Engineer: The target is the divalent-cation tolerance protein CutA from Thermoprotei: MAALVVLVTAPKGDGTRIAKELLDGKVAACVNVIPGVHSSYWWEGKVEEAEEDLLIIKTTEEAYDRLEELIRRVHPYKVPEVLALRVERGLPEYLSWLEGSVSPRGQQAKA

The starting antibody Fv, numbered sequentially along each chain, is: VH: QVQLVQSGAEVKKPGASVKVSCKAFGYTFSPLALHWVRQAPGQGLEWVGWIIPSSGETNYAQKFQGRVTMTRDTSISTAYMELSRLRSDDTAVYYCARALTPRRPGLIWGQGTMVTVSS VL: DIQMTQSPSSVSASVGDRVTIACRASESIEIKLNWYQQRPGKAPQLLIYAASFLESGVPSRFSGSGSGTDFTLTINSLQPEDFATYYCQQDFSERLTFGGGTKLEIK

This is the structural model for those sequences.
Amino acid sequence: MAALVVLVTAPKGDGTRIAKELLDGKVAACVNVIPGVHSSYWWEGKVEEAEEDLLIIKTTEEAYDRLEELIRRVHPYKVPEVLALRVERGLPEYLSWLEGSVSPRGQQAKA
Amino acid sequence: QVQLVQSGAEVKKPGASVKVSCKAFGYTFSPLALHWVRQAPGQGLEWVGWIIPSSGETNYAQKFQGRVTMTRDTSISTAYMELSRLRSDDTAVYYCARALTPRRPGLIWGQGTMVTVSS
Amino acid sequence: DIQMTQSPSSVSASVGDRVTIACRASESIEIKLNWYQQRPGKAPQLLIYAASFLESGVPSRFSGSGSGTDFTLTINSLQPEDFATYYCQQDFSERLTFGGGTKLEIK
């Protein structure tokens, strides 16, 4: 199992909608939404600026392609920022829960 | 901020070809598509196709396949749309349009080029 | 291709009125819908992108809503400069399509 933290930015105020879409699509176990992000970036020779939300998405390598595809469909940007970071270490119980929450092999039966 | 400036009006006879230009000011062409959209007098907007200026890759609406060719000259930041075998129903204003940034979908538009096809 | 159907095709209204314009896609486009205003003799100008996001410089009397297949543009308290034609456009597909337009005329 390889866990990922995926960073995505979104228009100010839209992060919670996107987070819900990703959770409903079962491509993420957890999404943190941080409002109040001031972004500066180069575009065509100029520094552009935007106010954004930051999404911190917890998922797995196995779910990443489904996550990316869903982001492309629901994200309001034409080319959204989507960057995956591999989790080197984590609390074992948390990582186990993360993997179980996004398993592509059907839903686990639990009492 | 970004401006798309198009070539002037054209009058053509049926069967001829027309080549419309679209110059982007103030930057090198990006990997974002440049669209061509036309509007017949009193009618709505109709997508003709796109070209990606950095690569030259194109995609045409099925209605225009075989009659339209889109090209670009990156040394002068200019894209072109050529429509051949013109008919009277090709009379329209032709616009070029592109997204402003990767974060903002939706198009910014050139001023339009009127192409009139009459016998 | 994804067909976009706009209604009504025209609306007569007075300054100060509230107007709602509908746009329907033939299949789900999620939120990938843009709205443009076109004044006579001018190129279209972007008003709303991604269904509900207001373009910079556009007055707050404009708003958009919807997702999936059904979308609306609302103009509150019409001003003289708002009498124009409005188009919806999807960019869910690489092959763009536009609604047929709604002409907003002064009563």

Analyst: All structures and binding changes here come from computed predictions of each variant's interface, not from measurements.

Engineer: After light-chain Glu30→Tyr and Ser52→Tyr, how well does this antibody bind?

Analyst: Probably better than before, so this becomes the current lead. Light-chain Glu30 sits near the like-charged target Glu21. Tyrosine removes that charge and extends the packing from target Arg73 to Val74, a plausible source of the gain, though the swaps are not separated. Light-chain position 52 makes no lasting contact either way, and heavy-chain Arg103 loses its salt bridge to target Glu81.

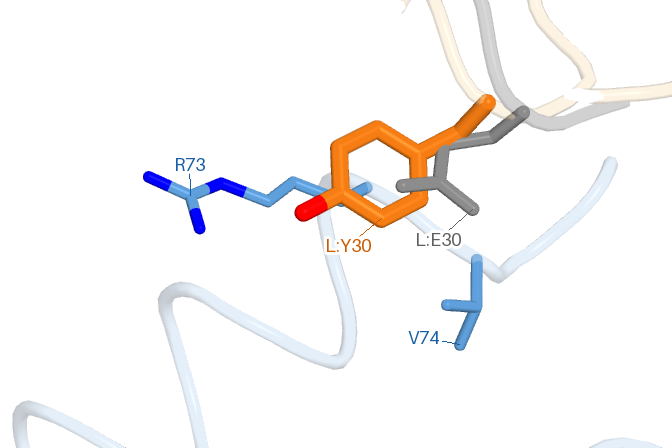
Light-chain Glu30→Tyr beside target Arg73 and Val74, with the old side chain gray, the new one orange and target residues blue. Dashes in these pictures mark polar contacts in a single prediction; a bond that most other predictions lack is treated as absent in the text.

Engineer: Following heavy-chain Ala33→Pro and light-chain Phe53→His, how does binding compare with the current lead?

Analyst: It is predicted to be far worse. Light-chain Phe53 lies against target Pro11, Asp14 and Pro76; histidine hydrogen-bonds to Asp14 but loses Pro76. Heavy-chain position 33 has no stable contact, although proline could strain its loop.

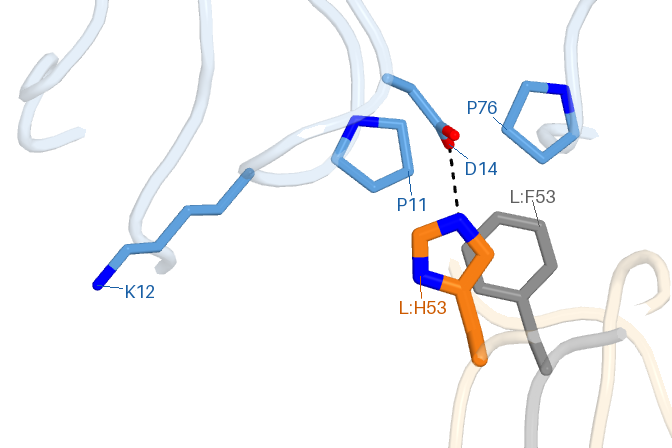
Light-chain Phe53→His with target Pro11, Asp14 and Pro76.

Engineer: Where does the variant with heavy-chain Tyr27→Lys and Thr101→Ile stand?

Analyst: Behind the current lead in predicted binding. The new residues keep their respective target partners, Glu44 and Trp43. However, heavy-chain Leu32 comes off target Trp43 and heavy-chain Ala99 off target Lys78, suggesting disturbed packing nearby.

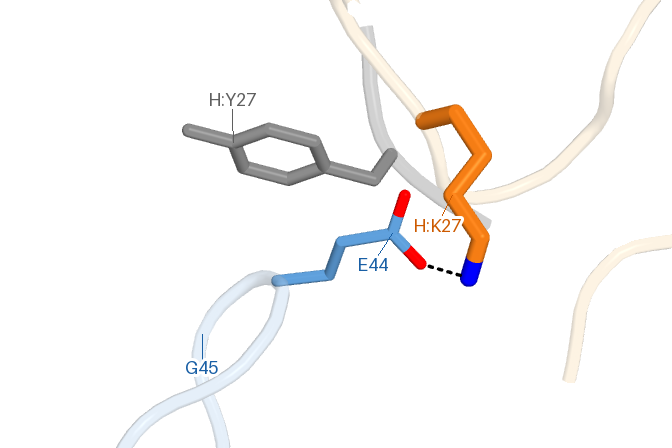
Heavy-chain Tyr27→Lys with target Glu44 and Gly45.

Engineer: Consider heavy-chain Leu100→Lys and Arg104→Lys. Do they raise, lower or preserve binding?

Analyst: They are expected to preserve it, and the current lead stays. Heavy-chain Leu100 only grazes target Trp43 and Glu44, while lysine hydrogen-bonds to Trp43 through its backbone, which needs no particular side chain. Heavy-chain position 104 remains positive and without a regular partner.

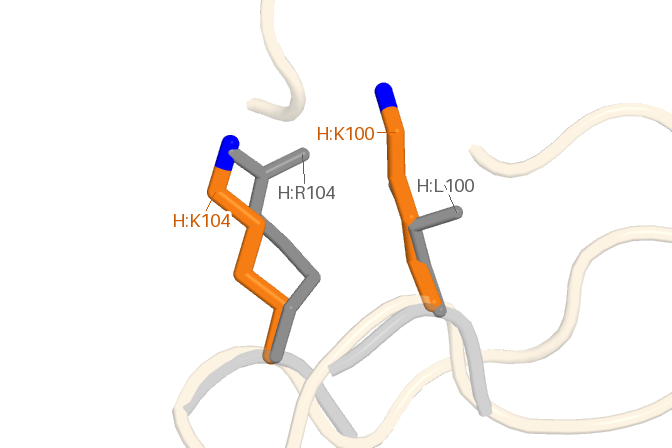
Heavy-chain Leu100→Lys and Arg104→Lys, with no target residue near enough to draw.

Engineer: Does heavy-chain Tyr27→Lys with Pro105→Ala sacrifice binding strength?

Analyst: No, predicted strength is preserved, though neither swap is kept. Heavy-chain position 27 loses target Glu44, and position 105 skims target Pro76 and Lys78 with either residue. Heavy-chain Arg103 regains its salt bridge to target Glu81, which may offset the loss.

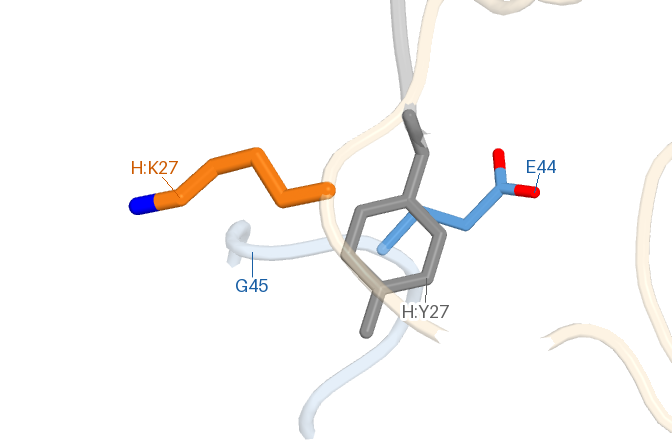
Heavy-chain Tyr27→Lys beside target Glu44 and Gly45.

Engineer: If heavy-chain Tyr27→Lys and light-chain Phe53→His were the only differences from the current lead, would binding remain the same?

Analyst: No, it would be expected to decrease. The lysine loses target Glu44, and the histidine again gives up target Pro76 while hydrogen-bonding to Asp14. Both variants with this histidine fall behind, hinting that the polar bond cannot replace phenylalanine's nonpolar packing, though each carries a second swap.

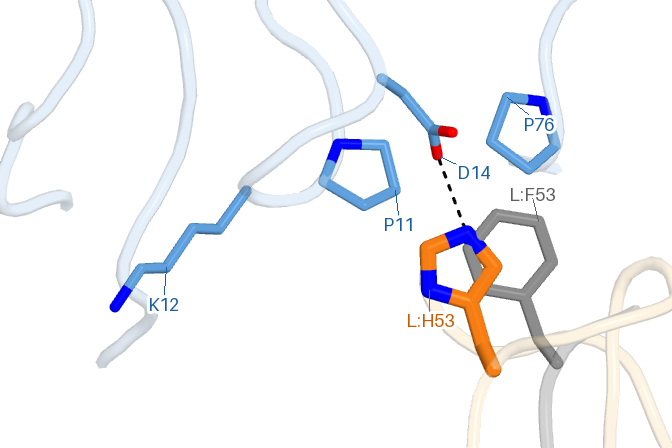
Light-chain Phe53→His beside target Pro11, Asp14 and Pro76.

Engineer: After heavy-chain Pro102→Leu and light-chain Lys32→Trp, how well does it bind?

Analyst: Probably far less well. In the current lead, heavy-chain Pro102 rests on target Trp43 and Val79 and pairs its backbone with those of Lys78 and Val79. Light-chain Lys32 hydrogen-bonds to the target backbone at Arg72 and His75. The variant cannot be placed reliably, so its contacts are unknown; losing proline's rigidity or replacing a slender amine with a bulky ring could each be responsible.

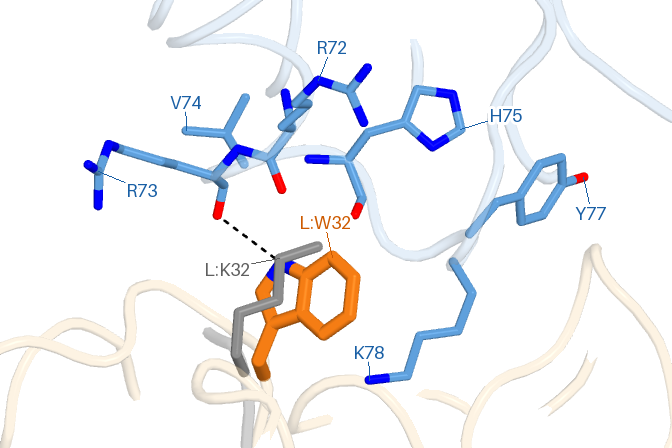
Light-chain Lys32→Trp with target Arg72, Arg73 and His75.

Engineer: Where do heavy-chain Leu32→Ile and Thr101→Val leave the antibody?

Analyst: Behind the current lead, by prediction. Leucine packs against target Trp43, whereas isoleucine only brushes it and Glu44. Valine keeps threonine's contact with Trp43, but heavy-chain Ala99 loses target Lys78. Isoleucine branches closer to the backbone and may fit less well here.

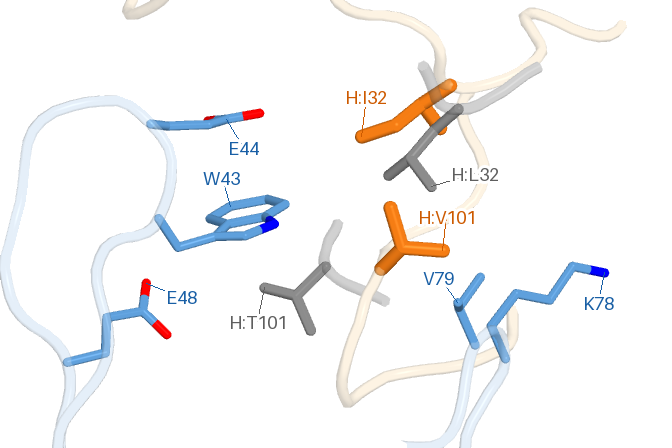
Heavy-chain Leu32→Ile and Thr101→Val with target Trp43, Glu44 and Lys78.

Engineer: Consider light-chain Ile31→Tyr and Phe53→Arg. Do they raise, lower or preserve binding?

Analyst: They lower predicted binding. Tyrosine leaves isoleucine's target partners, Val74 and Pro76, for Arg17. Arginine keeps target Pro11 and forms a salt bridge with Asp14, but also loses Pro76. The new charge pair apparently cannot make up for uncovering this nonpolar patch.

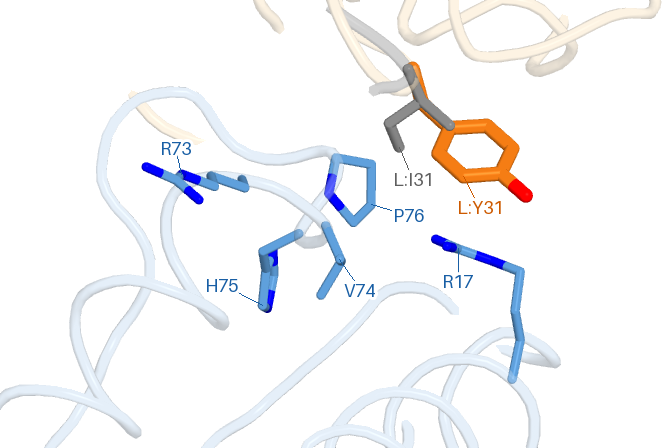
Light-chain Ile31→Tyr with target Arg17, Val74 and Pro76.

Engineer: Do light-chain Tyr30→Leu and Ile31→Val sacrifice binding strength?

Analyst: Yes, the predicted loss is large. The original pair covers target Arg73, Val74 and Pro76. Smaller side chains may leave that surface underpacked, but there is no dependable model of this complex to confirm it.

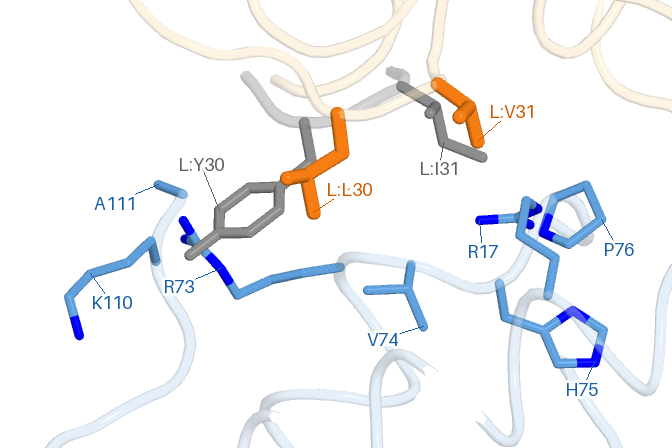
Light-chain Tyr30→Leu and Ile31→Val with target Arg73, Val74 and Pro76.

Engineer: If only heavy-chain Glu57→Asp and Pro105→Ala were made, would binding remain the same?

Analyst: Yes, it is predicted to stay about the same, so the current lead stands. Neither acid at heavy-chain position 57 engages the target consistently, and alanine, like proline, only skims target Pro76 and Lys78.

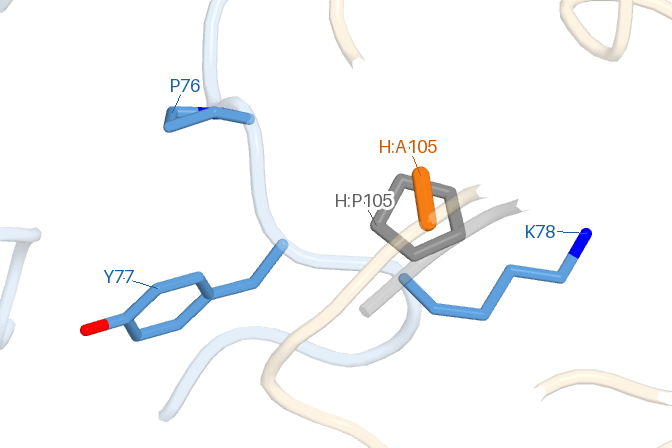
Heavy-chain Pro105→Ala with target Pro76, Tyr77 and Lys78.

Engineer: After heavy-chain Thr101→Ile and Pro105→Ala together, how well does it bind?

Analyst: Probably better, and both swaps enter the current lead. Where threonine meets target Trp43, isoleucine packs against Lys78 and Val79, and alanine also settles onto Lys78. Heavy-chain Pro102 gains target Tyr41 but loses its backbone hydrogen bonds to the target. Neither swap improves matters in its earlier pairings, so removing the proline may let the loop shift to accommodate the larger, nonpolar isoleucine.

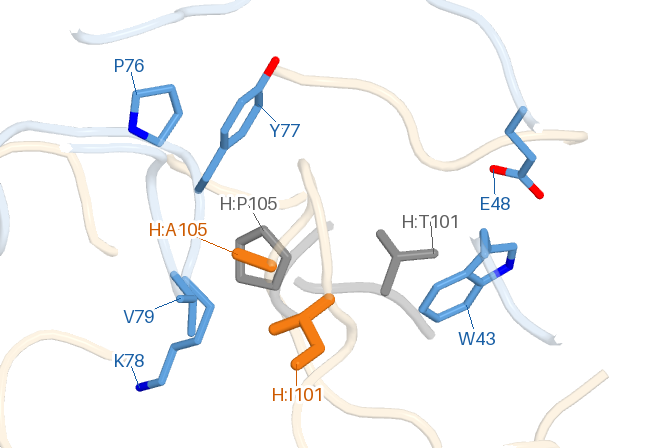
Heavy-chain Thr101→Ile and Pro105→Ala with target Trp43, Lys78 and Val79.

Engineer: Following light-chain Lys32→Trp and Asp91→Ala, how does binding compare with the current lead?

Analyst: It is predicted to be far worse. The swaps remove the amine that bonds to the backbone of target Arg72 and His75, and the carboxylate that pairs with target Lys78. No trustworthy placement emerges to show new contacts. Both variants with this tryptophan fare badly, which casts suspicion on it without isolating it.

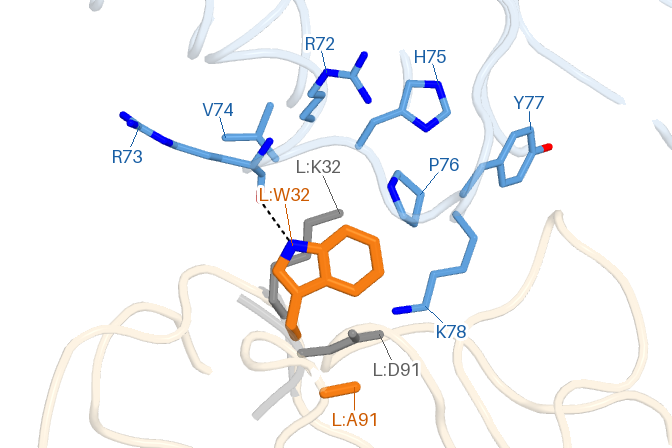
Light-chain Lys32→Trp and Asp91→Ala with target Arg72, His75 and Lys78.

Engineer: Where does the variant with heavy-chain Tyr27→Lys and light-chain Phe92→Leu stand?

Analyst: Ahead in predicted binding, and it becomes the current lead. The tyrosine by now only grazes target Glu44, whereas lysine lies against Glu44 and Gly45 and makes a backbone hydrogen bond to Glu44. Leucine keeps phenylalanine's contact with target Arg73, and heavy-chain Ile101 picks up target Trp43. Earlier variants with this lysine show no gain, so it may depend on the altered heavy-chain loop, or the leucine may be responsible.

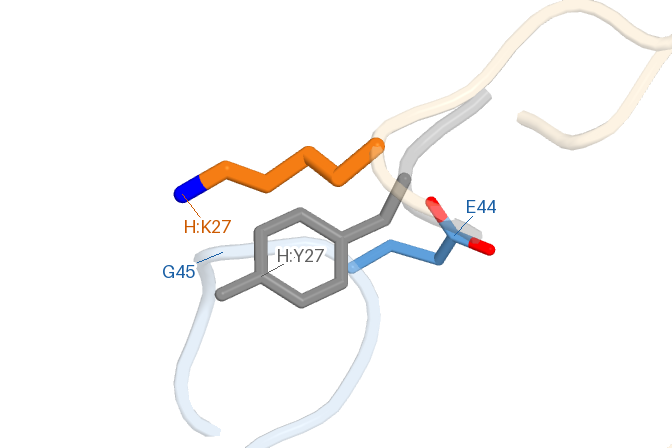
Heavy-chain Tyr27→Lys next to target Glu44 and Gly45.

Engineer: Consider heavy-chain Leu32→Gly and Ile101→Pro. Do they raise, lower or preserve binding?

Analyst: They are expected to lower it, and neither is kept. Glycine loses leucine's contact with target Val79. Isoleucine spans target Trp43, Lys78 and Val79, while proline hardly reaches Trp43. Heavy-chain Ala99 and Ala105 also leave target Lys78, so lost nonpolar packing is the likely cause.

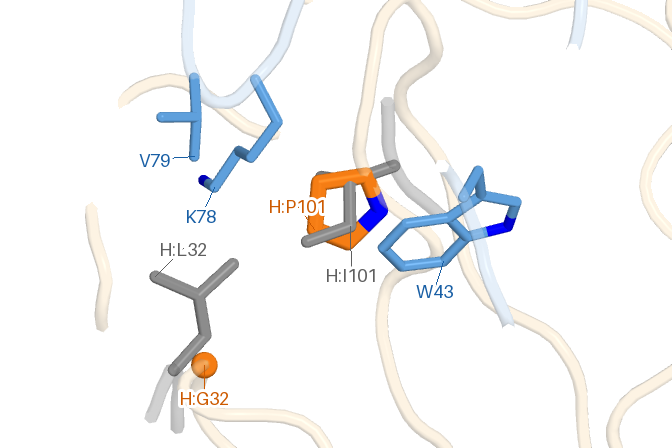
Heavy-chain Leu32→Gly and Ile101→Pro with target Trp43, Lys78 and Val79.

Engineer: Which design is best overall?

Analyst: The one carrying heavy-chain Tyr27→Lys, Thr101→Ile and Pro105→Ala with light-chain Glu30→Tyr, Ser52→Tyr and Phe92→Leu. Its interface is confidently modelled, and it is predicted to bind far better than the start: VH: QVQLVQSGAEVKKPGASVKVSCKAFGKTFSPLALHWVRQAPGQGLEWVGWIIPSSGETNYAQKFQGRVTMTRDTSISTAYMELSRLRSDDTAVYYCARALIPRRAGLIWGQGTMVTVSS VL: DIQMTQSPSSVSASVGDRVTIACRASESIYIKLNWYQQRPGKAPQLLIYAAYFLESGVPSRFSGSGSGTDFTLTINSLQPEDFATYYCQQDLSERLTFGGGTKLEIK

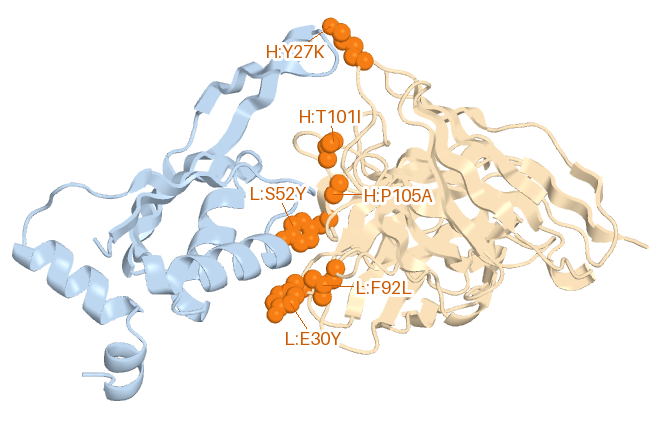
The final complex, with the target pale blue, the antibody pale orange and side chains that differ from the start as orange spheres.

Engineer: What does this target want from a binder?

Analyst: The predictions favor nonpolar cover on two patches. Heavy-chain Leu32, Ile101 and Pro102 cover target Tyr41, Trp43 and Val79, with the small heavy-chain Ala105 against target Lys78. Light-chain Tyr30, Ile31 and Phe53 bring aromatic and branched side chains to target Arg73, Val74, Pro76 and Pro11.

They also favor matched polar groups around those patches: heavy-chain Arg103 for target Glu52 and Glu81, light-chain Asp91 and Glu94 for target Lys78, and light-chain Lys32 for the target backbone at Arg72 and His75. In the final model, heavy-chain Lys27 also meets target Glu44, and light-chain Tyr52 hydrogen-bonds to target Arg17.

Because the swaps come in pairs, single-position lessons remain inferences. Still, the predictions argue against an acid near target Glu21, trading packing on target Pro76 for polar bonds, tryptophan at light-chain position 32, and shrinking light-chain positions 30 and 31 or heavy-chain positions 32 and 101.